The target is a TlpA family protein disulfide reductase from Bacteroidaceae.

Target sequence: MGSLHFTVSLNDNTLVVASDLLGKVAVLVFFHTECPDCQKEFPVVQRLYDYYRDNSTVKIYCISREEPADEVAAYWQENGLTIPYSPQSGREVYNLFSERGIPRIYVSDKHLVVYSVYSDNPIATFEQLKSDVEYCLNGN

Starting minibinder sequence: MTEYDIELPDGYSETEKLEFNPERPGHPAGRLESEDGSKELRIQLQENEDGQIEALALLQTDDGEVRTIDSDSPADTEAEVRAAVEELVEELA

Predicted starting complex, target first:
């Protein structure tokens, strides 16, 4: 069976280790705030986050591909985003998943198995992401 | 809906048939598993804005390796989809 291994620190200093996602459906969004396709994707992810905000089995995290905390924080504030995020000064976490392209969205099931991946042509829609999350929630 | 017969990498079996369903674009369909069960390949076919198929393959292993690669160019025909997917899964296998 597949497995995931990574560690990130969120903007509130919470540490997320991949094993914490066992039993959860995770949506991991890799981004850079200057990327136009990411800018189109952020409202979609924010809508998804708001939809699942009261469901503790769904975890949604934005992880910068390579963008420091002050730049991401400024963008979140200017655009009214509230999705938990992890700023990364290098690509070490991104490189655990992908070699190129942003946005990159991974949806993993309750067993840490990646169910789906989305890229930038076309970017993921709210309906696609919600459908994948619901599929994973209804599985074991 | 189109199902694709692809040449599998050595030591892999197809556990889920590769297909594209235009009513569910981007739906992951197509899964290969290594003989010892330690490696899994997932394939996704997405229709881009020009009506072409973009292929993506994902490797995930028991020890936590994940690797995602995309086809270099979109596909217009069933033969081009098969060739793109075969190239991706050979590289990841």
């Amino acid at each position: 069976m597949g497995s995931l291994h990574f560690t990130v620190s969120l903007n509130d200093n919470t540490l997320v280790v991949a094993s914490d996602l066992l039993g959860k459906v995770a949506v991991l969004v890799f981004f850079h705030t200057e990327c136009p396709d990411c800018q189109k994707e952020f409202p979609v992810v924010q809508r998804l986050y708001d939809y699942y905000r009261d469901n503790s089995t769904v975890k949604i995290y934005c992880i910068s591909r390579e963008e420091p905390a002050d730049e991401v924080a400024a963008y979140w504030q200017e655009n009214g985003l509230t999705i938990p995020y992890s700023p990364q000064s290098g690509r070490e976490v991104y490189n655990l998943f992908s070699e190129r392209g942003i946005p990159r969205i991974y949806v993993s099931d309750k067993h840490l198995v990646v169910y789906s991946v989305y890229s930038d042509n076309p970017i993921a829609t709210f309906e696609q992401l919600k459908s994948d999350v619901e599929y994973c929630l209804n599985g074991n | 809906m189109t199902e694709y017969d692809i040449e599998l990498p050595d030591g892999y079996s197809e556990t889920e048939k590769l297909e594209f369903n235009p009513e569910r674009p981007g739906h992951p369909a197509g899964r290969l598993e290594s003989e010892d069960g330690s490696k899994e390949l997932r394939i996704q076919l997405q229709e881009n804005e020009d009506g072409q198929i973009e292929a993506l393959a994902l490797l995930q292993t028991d020890d936590g390796e994940v690797r995602t690669i995309d086809s270099d160019s979109p596909a217009d025909t069933e033969a081009e989809v098969r060739a793109a997917v075969e190239e991706l899964v050979e590289e990841l296998a």

All structures and binding effects here are computed predictions, not experimental findings.

What verdict would you give the binder swaps R31E/V66F for binding the target?

Result: Unfavourable; predicted binding falls far below that of the starting design, which is kept. On binder strand 5, V66 rests against target F97, and the larger F66 also reaches target Y106 and V114. Binder L58 loses its own contact with Y106, so the ring may be displacing a neighbour. Position 31, on strand 2, has no lasting target contact with either charge.

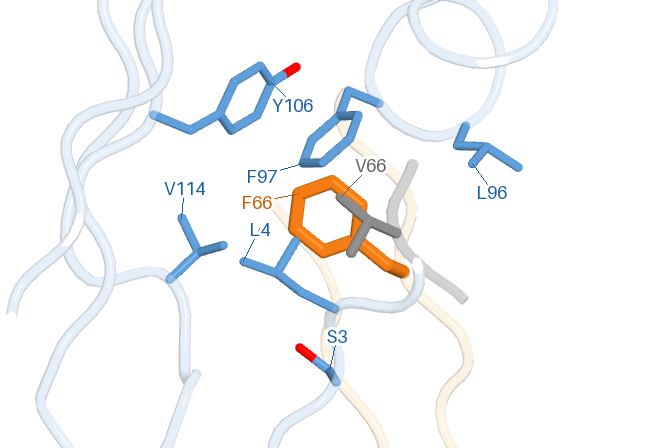
Binder swap V66F, with the old side chain gray, the new one orange and target residues including F97, Y106 and V114 blue. Throughout, dashed lines are the polar contacts of just the one model drawn; the text counts only contacts that most of the models share.

Would the Q44F/L56F design be preferred over the best design so far for engaging the target?

Result: No, the starting design is predicted to bind better. Binder Q44, on strand 3, lies against target S116 and V117 and hydrogen-bonds to the V117 backbone. A phenylalanine side chain cannot make that bond, a plausible cost, and F44 only touches V117. On strand 4, F56 meets target V117 just as leucine does.

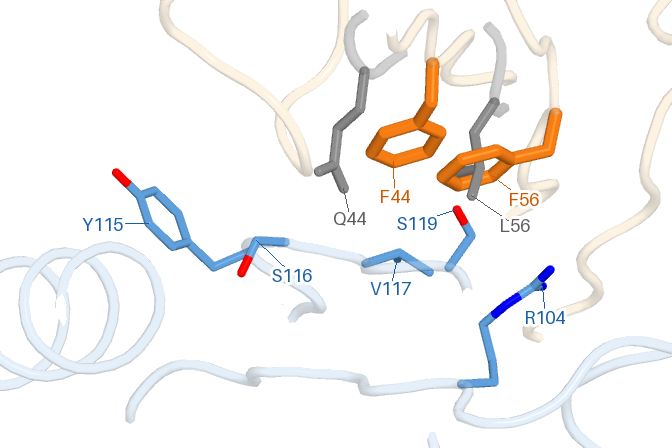
Binder swaps Q44F/L56F near target S116, V117 and S119.

Could V66F/S71P give the binder a tighter hold on the target?

Result: No, the modelled hold is much looser than the starting design's. Binder F66 extends beyond target F97 to L4, Y106 and V114, while loop position 71 goes from grazing target R100 to bonding it through the binder backbone. These gains do not explain the drop, though binder L58 again loses target Y106, suggesting crowding by the ring.

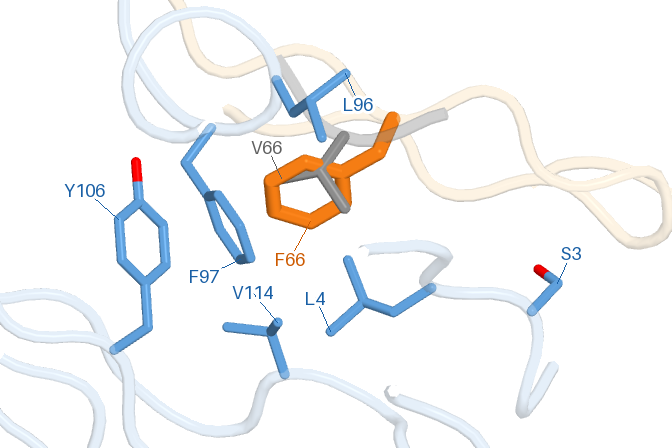
Binder swap V66F among target L4, F97, Y106 and V114.

Verdict on Q60R/V66M?

Result: Strongly detrimental to predicted binding, so the starting design stays. Binder Q60, on strand 4, hydrogen-bonds to the target backbone at S3, L112 and V114, a role suited to an amide that both donates and accepts. Arginine's side chain only donates, and it instead bonds to the backbone of target G2 and leans on M1. Binder T61 also loses its backbone pairing with target S3. M66 adds target L4 to the F97 contact, but its separate effect is unknown.

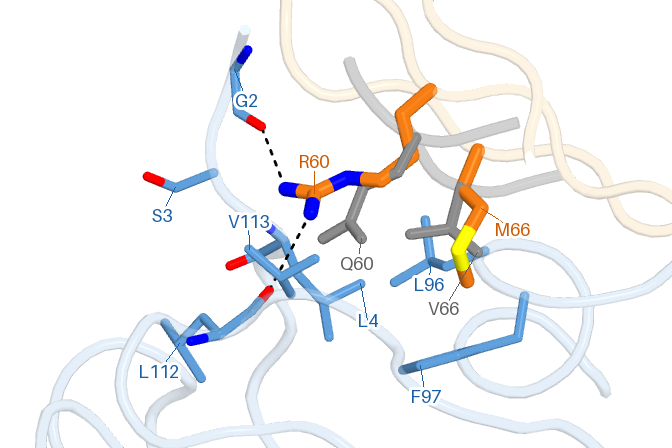
Binder swaps Q60R/V66M with target G2, S3, L4, F97 and L112.

What verdict would you give P25L/L56F for binding the target?

Result: Unfavourable; computed binding drops sharply from the starting design. The backbone hydrogen bond at binder loop position 25 moves from target Q128 to S131. F56 keeps target V117 and adds S119, while binder E54 loses its hydrogen bond to target N121. Removing proline may loosen the loop, but the contacts do not clearly explain so large a fall.

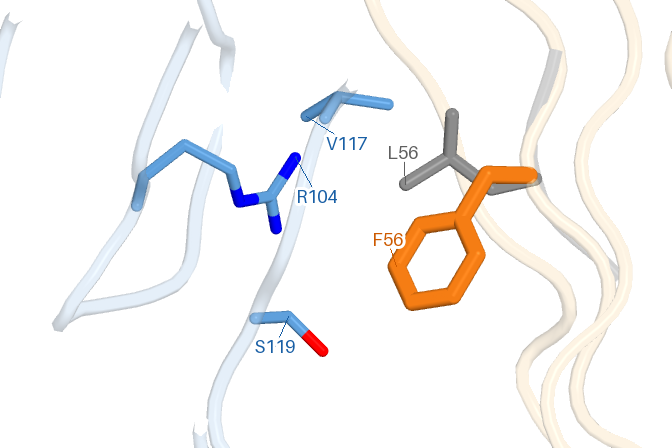
Binder swap L56F beside target R104, V117 and S119.

Would E40D/Q44F be preferred over the best design so far?

Result: No, the starting design binds better in the model. On binder strand 3, shortening E40 removes a faint touch on target V113. F44 covers target Y115, S116 and V117 but again gives up the hydrogen bond to the V117 backbone. Wider packing seems a poor substitute for satisfying that polar group.

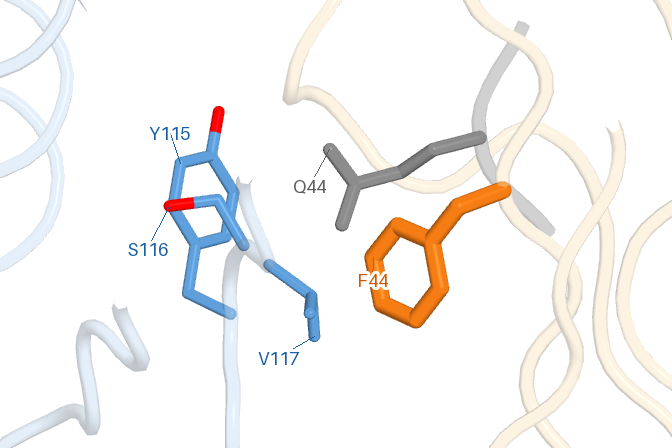
Binder swap Q44F against target Y115, S116 and V117.

Could P28A/Q60H tighten the binder's hold?

Result: No, a far looser hold than the starting design's is predicted. Binder loop residue P28 sits on target Y115 and S116, whereas the smaller alanine only skims Y115. H60 bonds to the target backbone at G2 and V114, but no longer at S3 or L112, and binder T61 again comes unpaired from S3. Either swap could be responsible.

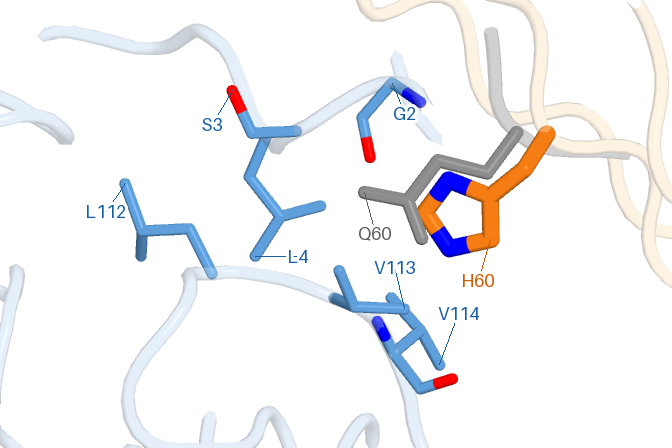
Binder swap Q60H with target G2, S3, L112 and V114.

Verdict on R67H/D70Q?

Result: Detrimental in the prediction, leaving the starting design ahead. On binder strand 5, R67 forms a salt bridge with target E99, as D70 does with target R104. H67 merely brushes target F97, and neutral Q70 retains a hydrogen bond to R104 without the charge pairing. This part of the target appears to reward complementary charges, although neither bridge is tested alone.

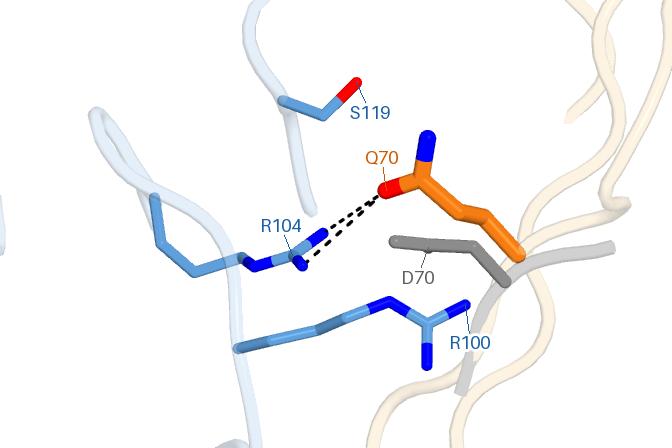
Binder swap D70Q near target R100, R104 and S119.

What verdict would you give Q44W/E47V?

Result: Unfavourable; expected binding goes down relative to the starting design. Binder W44 preserves the packing against target S116 and V117 but, like phenylalanine, lacks the bond to the V117 backbone. Position 47, also on strand 3, hardly reaches target P122 before or after, so the missing bond is the likelier explanation.

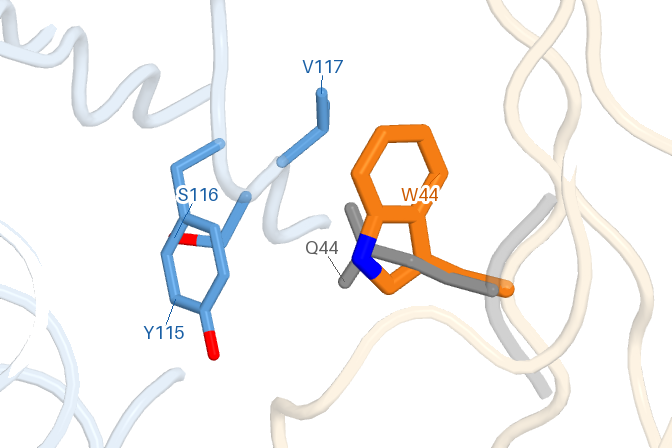
Binder swap Q44W alongside target Y115, S116 and V117.

Would the P28Y/T68W design be preferred over the best design so far?

Result: No, the starting design is predicted to bind far better. Binder Y28 loses proline's seat on target Y115 and S116. On strand 5, T68 pairs backbone to backbone with target F97, and its hydroxyl bonds to that backbone and to target Y106. W68 keeps a bond to Y106 and lies against target R104 and V117, but the F97 bonds vanish. Its bulk may prevent the close approach that backbone pairing needs.

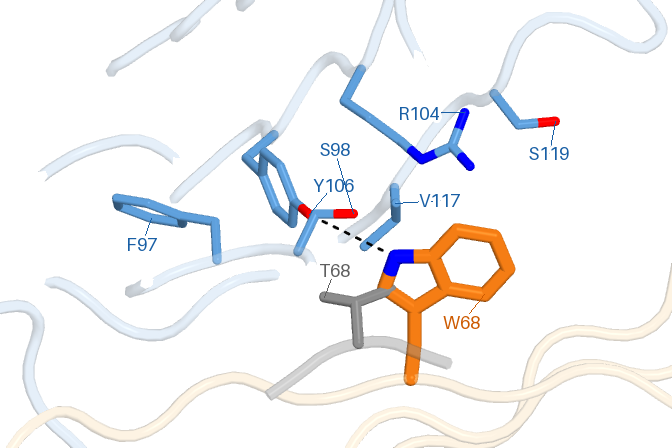
Binder swap T68W with target F97, R104, Y106 and V117.

Could L58F/D62E give the binder a tighter hold on the target?

Result: Yes, the predicted hold is much tighter, and both swaps are carried forward. On binder strand 4, L58 touches target Y106 and V114, whereas F58 spans V114, S116 and V117. A broad nonpolar ring plausibly covers this valine-bearing strand better. In the adjoining binder loop, position 62 trades a bond to the backbone of target M1 for backbone pairing with G2. Binder E40 and Q60 now meet target M1, and binder Q46 bonds to target Q128. Q60 loses its bonds to target S3 and L112, so those appear dispensable here. Neither swap can be credited alone.

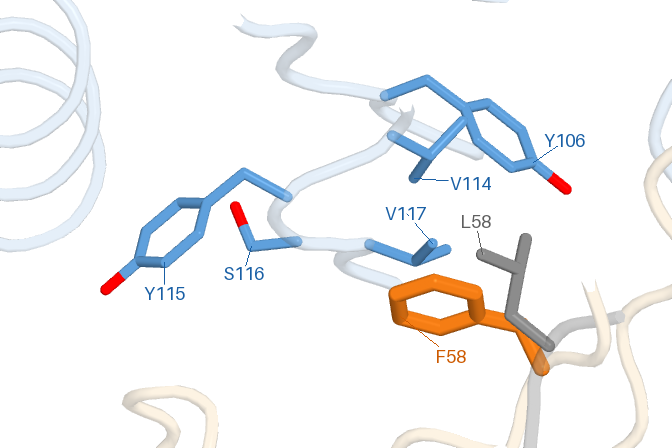
Binder swap L58F with target Y106, V114, S116 and V117.

Verdict on adding Q46N/E54M?

Result: Beneficial for predicted binding, making this the best design so far. On binder strand 3, the shorter N46 keeps both the contact with target P122 and the hydrogen bond to Q128. On strand 4, M54 replaces glutamate's hydrogen bond to target N121 with packing against N121 and P122. Flexible, nonpolar methionine may suit that proline-containing loop, though the shorter amide could also contribute. The gain comes despite binder E62 losing its pairing with target G2.

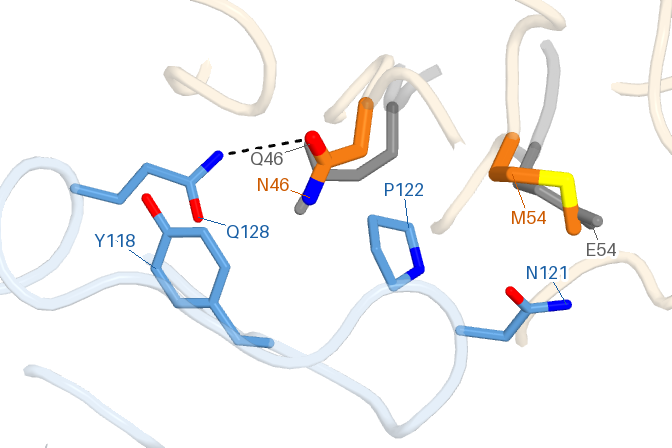
Binder swaps Q46N/E54M near target N121, P122 and Q128.

What verdict would you give N46Y/T61W for binding the target?

Result: Unfavourable; modelled binding falls far below the best design so far. Binder Y46 leaves target P122 and Q128 for Y118 and the V117 backbone, and binder M54 loses its grip on target N121 and P122. On strand 4, T61 pairs with the backbone of target G2, which W61 scarcely touches. Disturbing these separate patches together may explain the size of the loss.

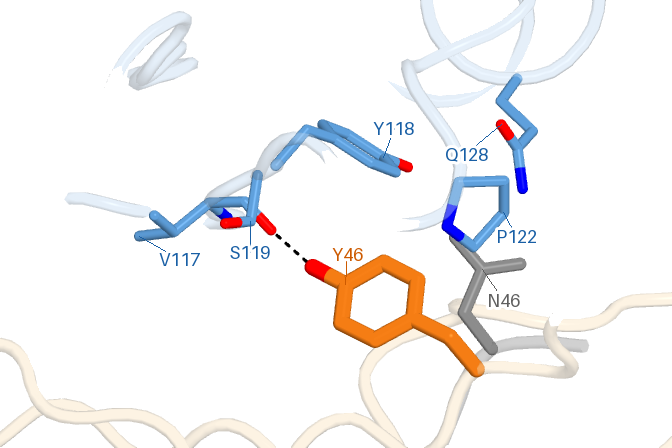
Binder swap N46Y among target V117, Y118, P122 and Q128.

Would R24S/Q60F be preferred over the best design so far?

Result: No, predicted binding is better without these swaps. Binder loop position 24 loses only a glancing contact with target S131. F60 spreads over target M1 through L4, V113 and V114, but cannot make glutamine's hydrogen bond to the V114 backbone. As at binder position 44, exposed target backbone seems better served by an amide than by a ring.

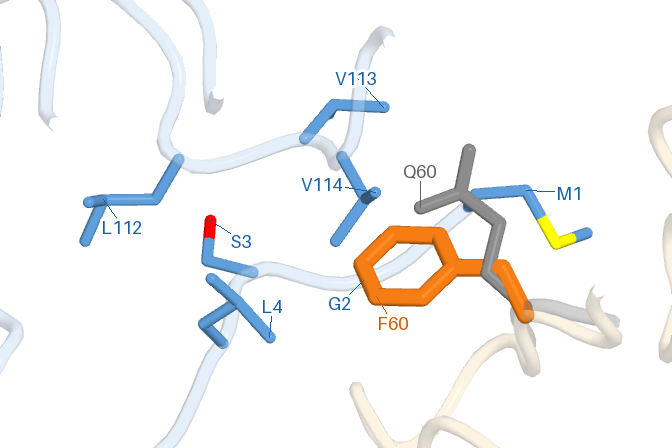
Binder swap Q60F with target M1 through L4, V113 and V114.

Could S38A/E40Q give the binder a tighter hold?

Result: No, the computed hold stays similar, and the best design so far is kept. Binder loop position 38 remains at the fringe of target M1, while Q40 rests on M1 as E40 does. Glutamine resembles glutamate in shape, so this contact probably depends little on charge.

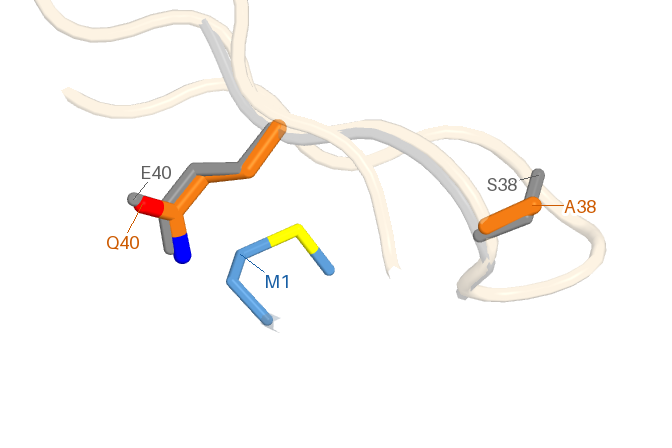
Binder swaps S38A/E40Q beside target M1.

Verdict on G26F/Q44E?

Result: Detrimental; predicted binding is weaker than in the best design so far. Binder loop position 26 exchanges faint contacts with target Y118 and Q128 for an equally faint touch on S131, and neighbouring P25 loses its backbone bond to Q128. E44 still bonds to the backbone of target V117 but leaves S116, and binder M54 slips off target N121. Losing glycine's flexibility or placing a charge against the target strand could each be costly.

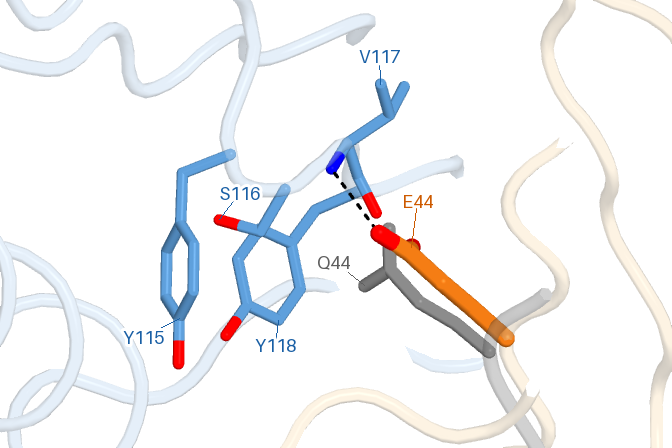
Binder swap Q44E near target S116, V117 and Y118.

The best design overall carries Q46N/E54M/L58F/D62E. It is predicted to bind far better than the starting design, and its interface is modelled with confidence.

Final sequence: MTEYDIELPDGYSETEKLEFNPERPGHPAGRLESEDGSKELRIQLNENEDGQIMALAFLQTEDGEVRTIDSDSPADTEAEVRAAVEELVEELA

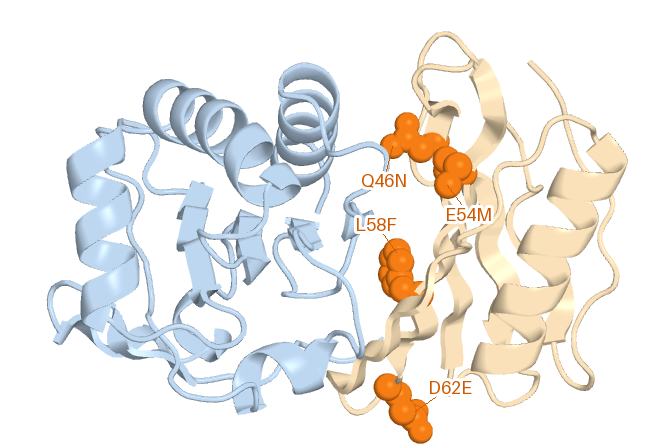
The final complex, with the target pale blue, the binder pale orange and the side chains changed from the start as orange spheres.

The predictions favour a binder that combines nonpolar packing with backbone hydrogen bonds along target V114 to V117. Binder F58 and L56 supply the packing, while the neutral amides of Q44 and Q60 supply the bonds. Nearby, they favour a short amide at binder position 46 for target P122 and Q128, together with methionine at 54 against target N121 and P122. On binder strand 5, small, polar T68 suits the backbone of target F97, and R67 and D70 complement the charges of target E99 and R104. Binder P25 and P28 hold a loop against target Q128, Y115 and S116, and T61 pairs with target G2. Binder positions 38 and 40 appear to tolerate conservative swaps.

The predictions argue against aromatic rings at binder positions 44, 46, 56, 60, 61 and 68, larger side chains at 66, replacing those loop prolines, and removing the salt bridges. Because every swap comes with a partner, these preferences are inferences. Extra contact alone is a poor guide: bulky swaps often touch more of the target while displacing a hydrogen bond or a neighbour, and the only added ring in a favoured design is F58.